Ranking substitutions in a minibinder against the Trp operon repressor

The target was the Trp operon repressor from Alteromonadales, or possibly one domain of it: MFNELLRNITSKDDISLILPMLLSSEELNAINARTLVYKELLLAERSQREIARIHNISIATITRGSNNLKAMSDKEKQLLQTLLIRE

The starting design was a minibinder of 72 residues: SDAEEIIAQGEGMLDYMKKSKDRILQLATDAFEDHLNNFKDDPGSPKKTTAFMFAMLIAAYIIFEAQERANQ

Here is the predicted structure of the unmutated complex.
């Protein structure tokens, strides 16, 4: 089933349309929050307390993101930096 | 089987990524190959299947972006 879905995708717009269909709103919110945490931690311009306050994200979520980031390889971190930090 | 089809599609995507000169695809190649190999090692695992499903979606997205860059 999933391989048929993936095989029929013809553009990145198809992927953007499909993701909300595959995930609950809570899962989408968690993914968005984790992505934002990765971006903020890679930028390293704000403290964790500032990140939590500005974005309304729990410290626990930020801590989990930090631990996940530390576990990534250098190439994985470079991929995130390239995708999340334009310029 | 479904697993064989999924693996074949992932291997095709990996081959494309390995042959590309695009920087983002080159950075993602090792991680994508690791997810493919984890799925191949245990195709019955729902966790590994779900992880590889999202890896394939992400890879498809960045492949489409790389193709757009090549057309500029």
């Amino acid at each position: 089933m999933f391989n048929e879905l993936l095989r029929n995708i013809t553009s990145k717009d198809d992927i953007s349309l499909i993701l909300p269909m595959l995930l609950s709103s809570e899962e989408l919110n968690a993914i968005n929050a984790r992505t934002l945490v990765y971006k903020e931690l890679l930028l390293a311009e704000r403290s964790q307390r500032e990140i939590a306050r500005i974005h309304n994200i729990s410290i626990a979520t930020i801590t989990r993101g930090s631990n996940n980031l530390k576990a990534m390889s250098d190439k994985e971190k470079q991929l995130l930096q390239t995708l999340l930090i334009r310029e | 089987s479904d697993a064989e089809e999924i693996i074949a599609q992932g291997e095709g995507m990996l081959d494309y990524m390995k042959k590309s000169k695009d920087r983002i695809l080159q950075l993602a190649t090792d991680a994508f190959e690791d997810h493919l190999n984890n799925f191949k090692d245990d195709p019955g695992s729902p966790k590994k299947t779900t992880a590889f499903m999202f890896a394939m979606l992400i890879a498809a997205y960045i492949i489409f972006e790389a193709q757009e860059r090549a057309n500029q």

The site on the target was mostly helical and drew on two stretches of the chain. Near the N-terminus, hydrophobic F2, L6, I9, I15, L19 and L23 lay among polar residues such as N3, R7 and K12. Toward the C-terminus, charged K75 and E76 preceded L79, T82 and L83. All structures and binding effects described here were computed, and only experiments could confirm them.

Each mutant was compared with the parent sequence, meaning the best design up to that point, and every substitution was in the binder. The first parent was the starting design, which could not be placed reliably on the target.

A60E, in helix 3, was predicted to diminish binding. It replaced a small nonpolar side chain with a charged one, which would be costly to bury. Neither version had a dependable binding mode, so no particular contact could be blamed.

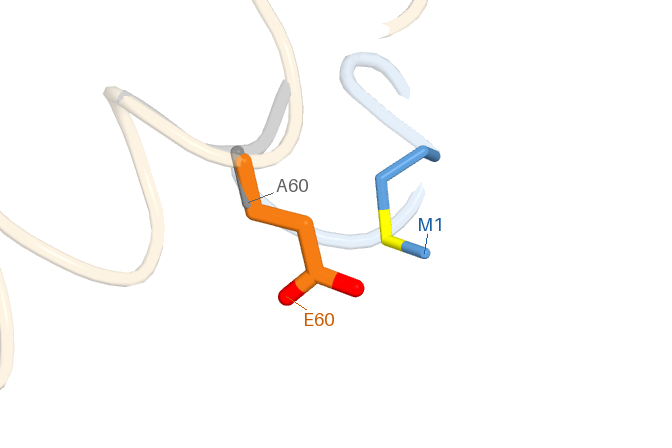
A60E is shown near target M1, with the old binder laid onto the new pose, the old side chain gray, the new one orange and the target residue blue. These views use one predicted model apiece and draw its polar contacts as dashes; the text goes by what most predictions agree on, which may be fewer bonds.

F64V, further along helix 3, was predicted to be deleterious. Valine is hydrophobic, but it offers less surface than phenylalanine, and its branching close to the backbone suits a helix poorly. Either could have mattered, though the binder's placement remained uncertain.

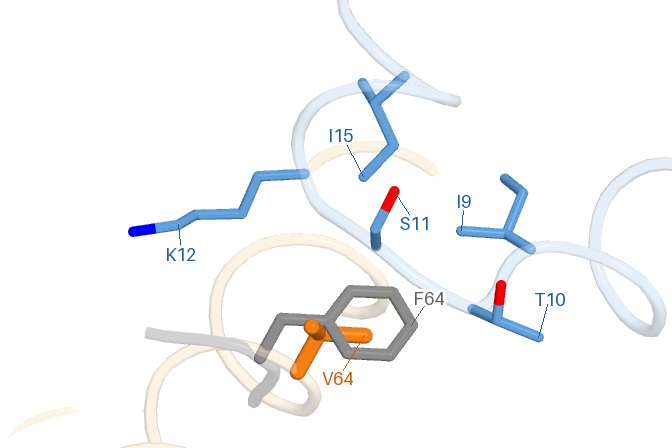
F64V is shown with target I9, T10, S11, K12 and I15.

F64S was also predicted to diminish binding. Again there were no trustworthy contacts to compare. Since both nonpolar valine and polar serine fell short, the loss of the large aromatic ring was a plausible common cause.

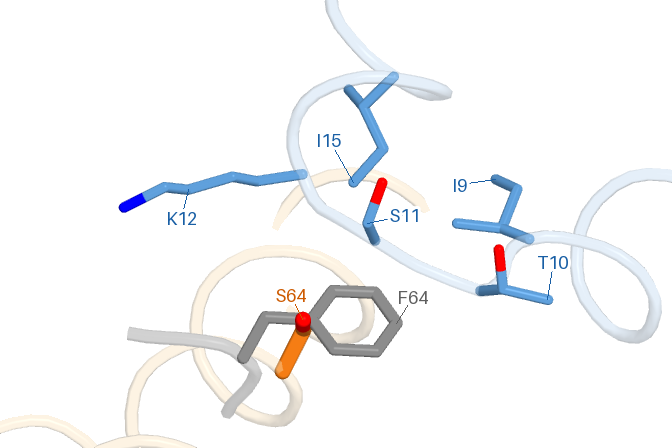
F64S is shown beside target I9, T10, S11, K12 and I15.

In helix 2, L27W was predicted to be deleterious. Tryptophan kept the position hydrophobic while adding a broad, rigid ring system. That bulk may have been hard to accommodate, but the modelled complex was too uncertain to show it.

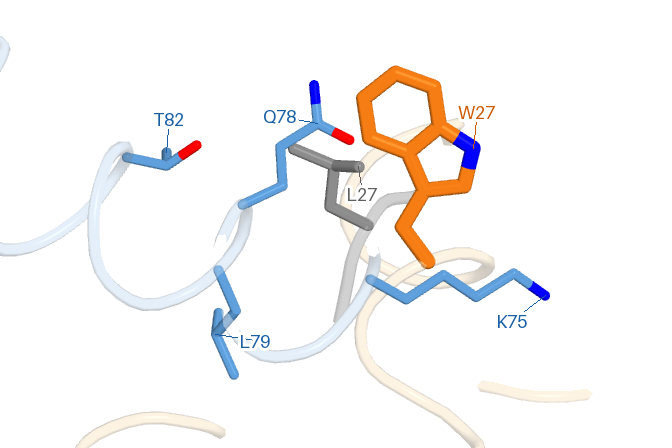
L27W is shown with target K75, Q78, L79 and T82.

The mutant L27G+A28M+M53Y was predicted to diminish binding. Helix 2 lost a leucine to flexible glycine and gained a methionine next door, while helix 3 gained a tyrosine. Glycine tends to destabilize helices, but with no reliable pose and the substitutions made together, the cause stayed open.

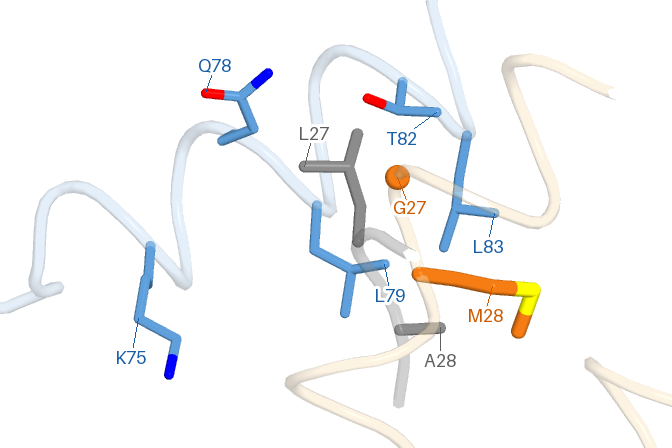
L27G and A28M are shown with target K75, Q78, L79, T82 and L83.

L57Q+Y61S+E68Q, all in helix 3, was predicted to be deleterious. It swapped a leucine and an aromatic ring for polar groups and removed a negative charge. Losing nonpolar surface along one helical face may have hurt, although no settled arrangement was available to check this.

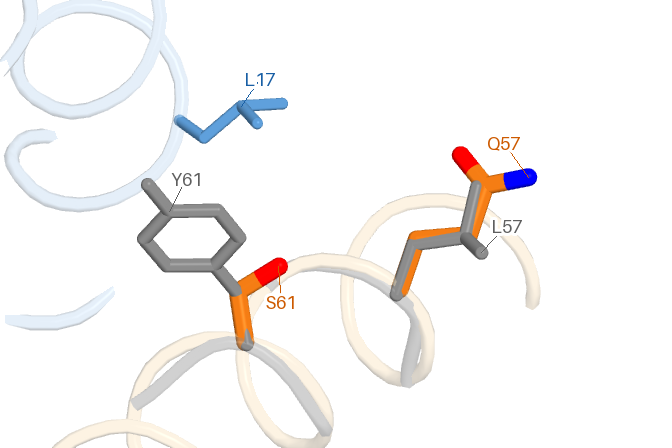
L57Q and Y61S are shown with target L17, with the old binder laid onto the new pose.

For M13Q, in helix 1, the prediction was diminished binding. Glutamine is similar to methionine in length but much more polar. The docking stayed ambiguous, and contacts offered no explanation.

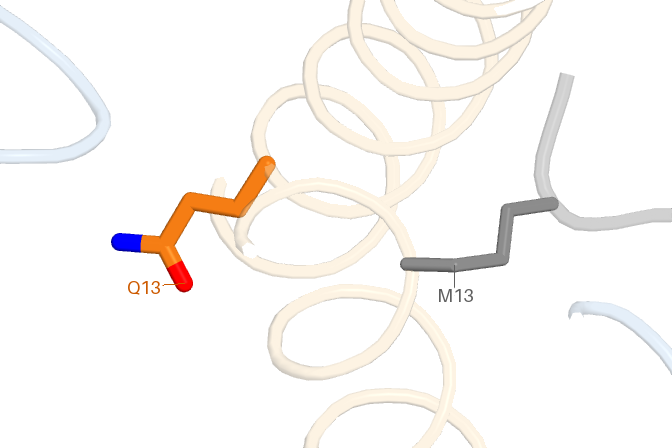
M13Q is shown with the old binder laid onto the new pose and no target residue close enough to draw.

M53I, in helix 3, was predicted to be deleterious. Both side chains are nonpolar, so the stiffer, branched shape of isoleucine may have been the drawback. Neither version docked convincingly, and the starting design remained the parent sequence.

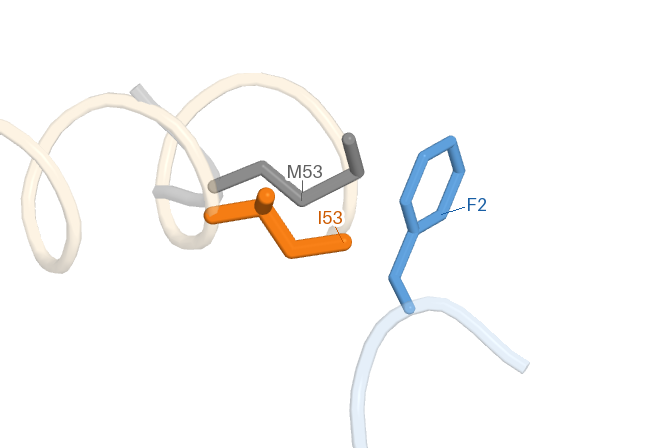
M53I is shown next to target F2.

A60L was predicted to boost binding, and this mutant became the parent sequence. The binder now took up a well-defined position, with L60 lightly contacting target L6 and I15. Leucine probably reached hydrophobic surface that alanine was too short to meet. Such surroundings would also account for the poor result with glutamate at this position.

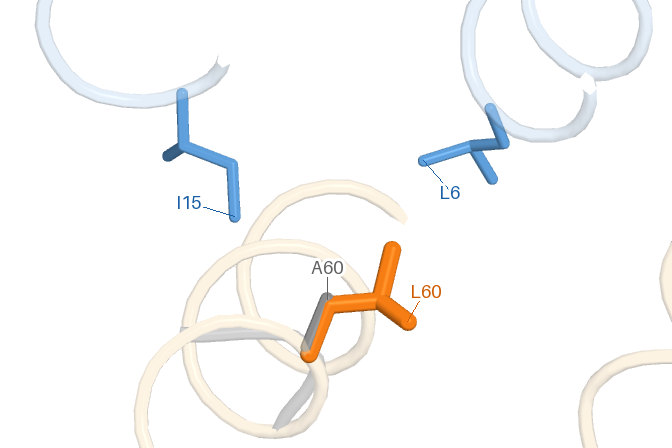
A60L is shown with target L6 and I15.

On this new parent, D2E was predicted to diminish binding. D2, at the start of helix 1, had grazed target M1 and N3, whereas the mutant could no longer be placed with confidence. Such faint contacts did not explain why a slightly longer acid should matter.

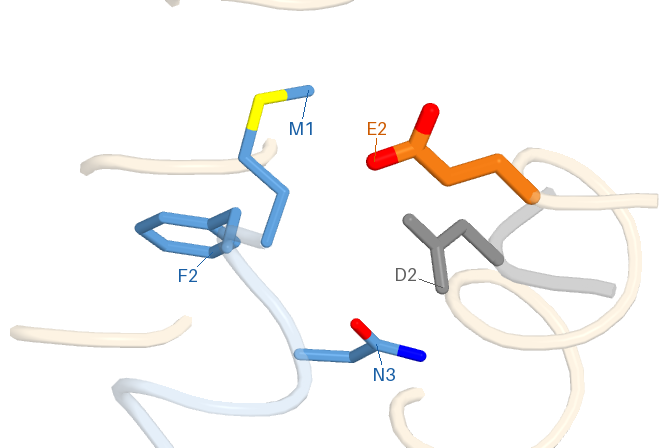
D2E is shown with target M1, F2 and N3.

F64R was predicted to be strongly deleterious. In the parent, the F64 ring lay against target I9, T10, S11, K12 and I15, covering a loop and the start of the next helix. With arginine, the defined binding mode disappeared. A flexible, charged side chain was probably a poor replacement for a ring beside isoleucines, and target K12 may have repelled it.

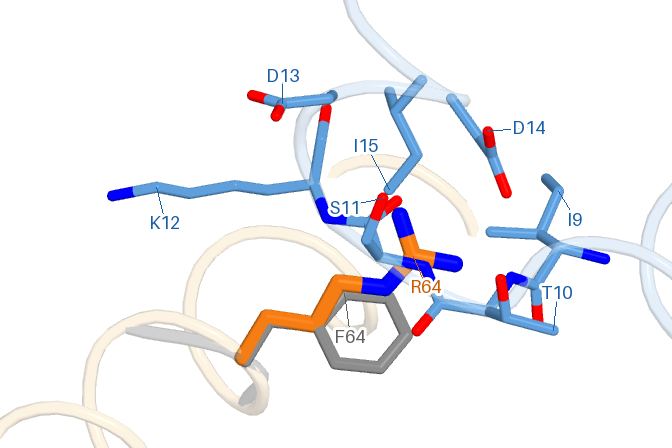
F64R is shown with target I9 through I15, with the mutant laid onto the earlier design's pose.

Q9T+I24A+F64L was predicted to diminish binding sharply. Binder Q9 had brushed target N3, L6 and R7, binder I24 had rested on target T82 and L83, and F64 had covered the loop region around target I9. The mutant, with a smaller side chain in each helix, had no reliable pose. The result fitted the earlier losses at F64 but could not be assigned to that position alone.

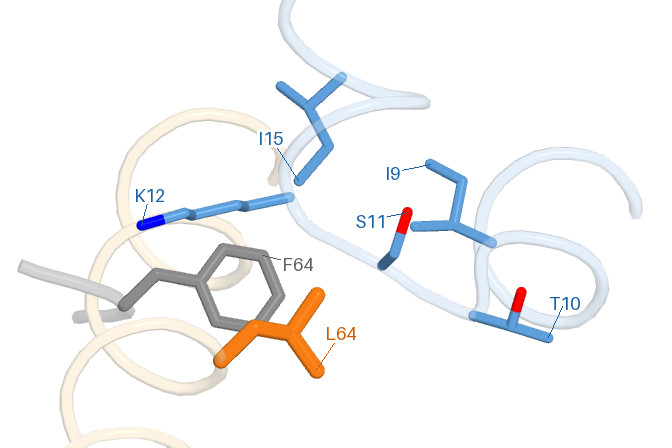
F64L is shown with target I9, T10, S11, K12 and I15.

D34K, in helix 2, was predicted to be beneficial and joined A60L in the parent sequence. Aspartate had made no consistent contact with the target, while lysine formed a salt bridge with target E76. Nearby, binder T29 gained a hydrogen bond to target K75, and binder D30 settled against the same lysine. Reversing the charge could have helped by adding attraction to E76, by relieving repulsion from it, or both.

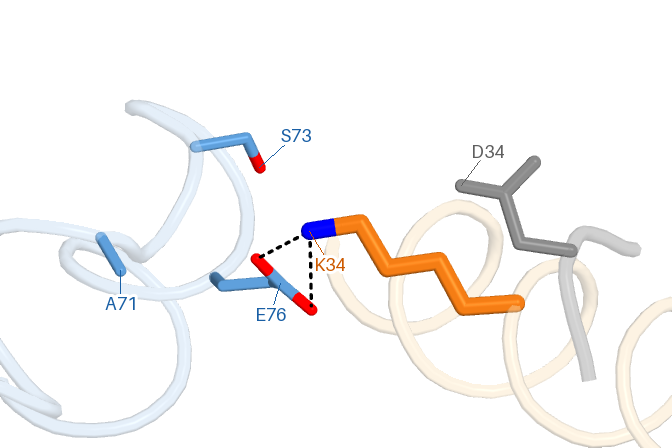
D34K is shown with target A71, S73 and E76.

Made again in this background, D2E was predicted to be neutral. In place of aspartate's glancing contacts with target M1 and N3, the longer glutamate formed a hydrogen bond to the M1 backbone. Elsewhere, binder A28 lost its packing against target L79, which may have offset any gain. The parent was kept. The contrast with the earlier D2E mutant showed that a substitution's predicted effect can depend on the surrounding sequence.

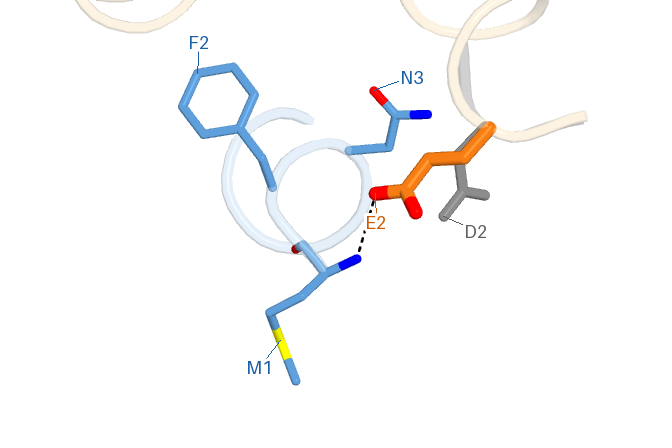
D2E is shown beside target M1, F2 and N3.

D30E, in helix 2, was predicted to leave binding essentially unchanged and was not carried forward. D30 had both packed against target K75 and formed a salt bridge with it. Glutamate kept the packing but traded the salt bridge for a hydrogen bond to target S73, while binder Q26 and T29 lost their hydrogen bonds to K75. The extra length seemed to rearrange this polar network without improving it.

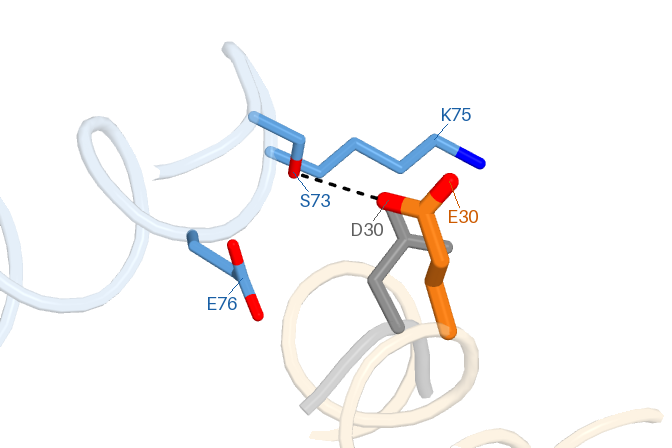
D30E is shown with target S73, K75 and E76.

D2E+F54L+I62L was predicted to boost binding, and all three substitutions entered the parent sequence. E2 again reached the backbone of target M1. In helix 3, F54 had lain against target L19, L22 and L23, whereas the smaller leucine met only L23. Position 62 had no lasting target contact before or after. Binder E5 also lost a salt bridge with target R7, and binder I6 lost its packing on target N3. The contacts therefore did not readily explain the gain. A better fit of helix 3 was possible, as leucine favors helices, but no single substitution could be credited.

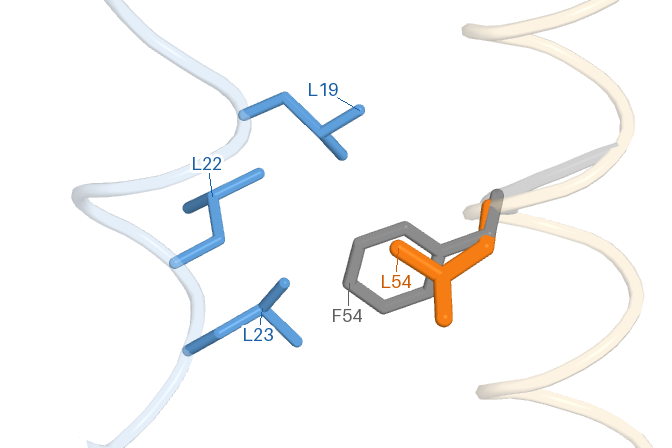
F54L is shown with target L19, L22 and L23.

I6M, in helix 1, was predicted to be beneficial and was carried forward. Isoleucine had only skimmed target N3, while methionine packed against target F2, and binder E2 gained a backbone hydrogen bond to N3. The longer, unbranched side chain could probably bend to fit the aromatic ring, a common partner for methionine.

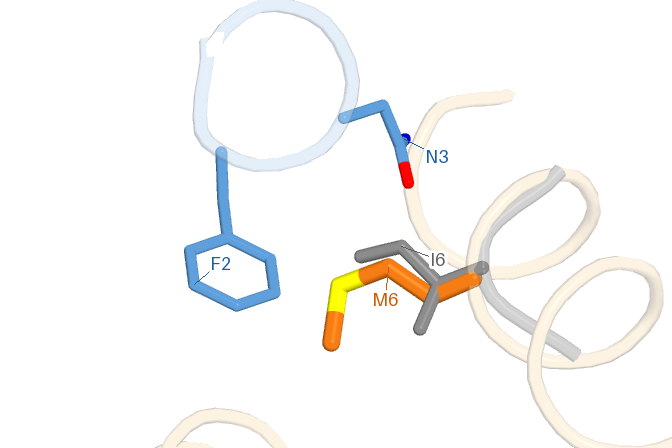
I6M is shown with target F2 and N3.

K34A was predicted to be neutral, so the parent retained its lysine. Alanine gave up the packing and salt bridge with target E76. Binder T29 lost its hydrogen bond to target K75 and binder D30 lost contacts with target S73 and E76, while binder I24 gained packing on target L83. Since alanine served about as well as lysine, the earlier benefit of D34K may have come mainly from removing an acid near E76.

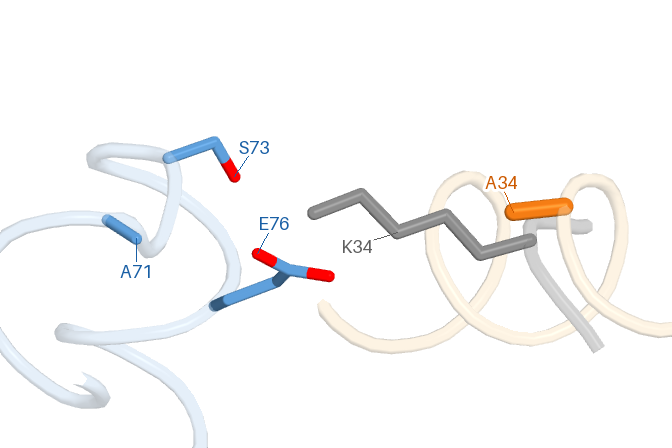
K34A is shown with target A71, S73 and E76.

The best design overall carried D2E+I6M+D34K+F54L+A60L+I62L and was predicted to bind far better than the starting design: SEAEEMIAQGEGMLDYMKKSKDRILQLATDAFEKHLNNFKDDPGSPKKTTAFMLAMLIALYLIFEAQERANQ

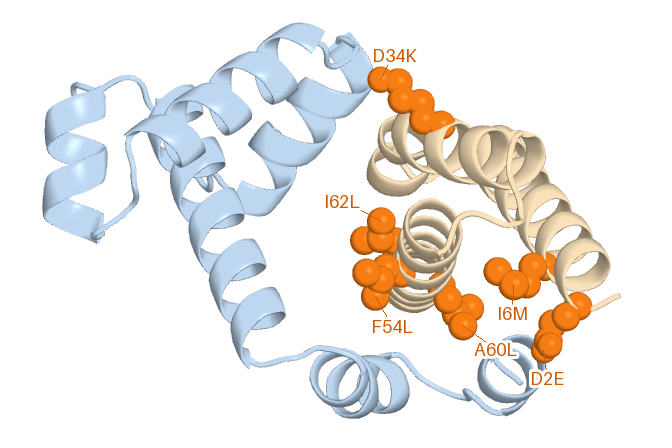
The whole final complex is shown with the target pale blue, the binder pale orange and the side chains that differ from the start as orange spheres.

The predictions favored a binder that laid a hydrophobic face of helix 3 across the target's N-terminal stretch. The clearest preferences were for phenylalanine at position 64, over target I9 through K12 and I15, and leucine at position 60, which met target I9 and I15 in the final complex. Binder M53, M56 and L57 gathered around target F2, joined from helix 1 by a flexible methionine at position 6, while binder L54 met target L23. Binder Y61 lay against target K12 and I15, and the binder's acidic E65 and E68 paired with K12, although these residues were never varied singly.

On the target's C-terminal stretch, the favored design used aliphatic side chains from helix 2, with I24 against target T82 and L27 against target K75, Q78 and L79. Beside them, the predictions accepted either acid at binder position 30, next to target K75, and either lysine or alanine at position 34, near target E76. They argued against aspartate at position 34, glutamate at position 60, tryptophan at position 27, isoleucine at position 53, glutamine at position 13, and smaller or charged replacements for F64. Overall, they favored well-fitted nonpolar side chains bordered by compatible charges, while an added hydrogen bond or salt bridge was no guarantee of better predicted binding.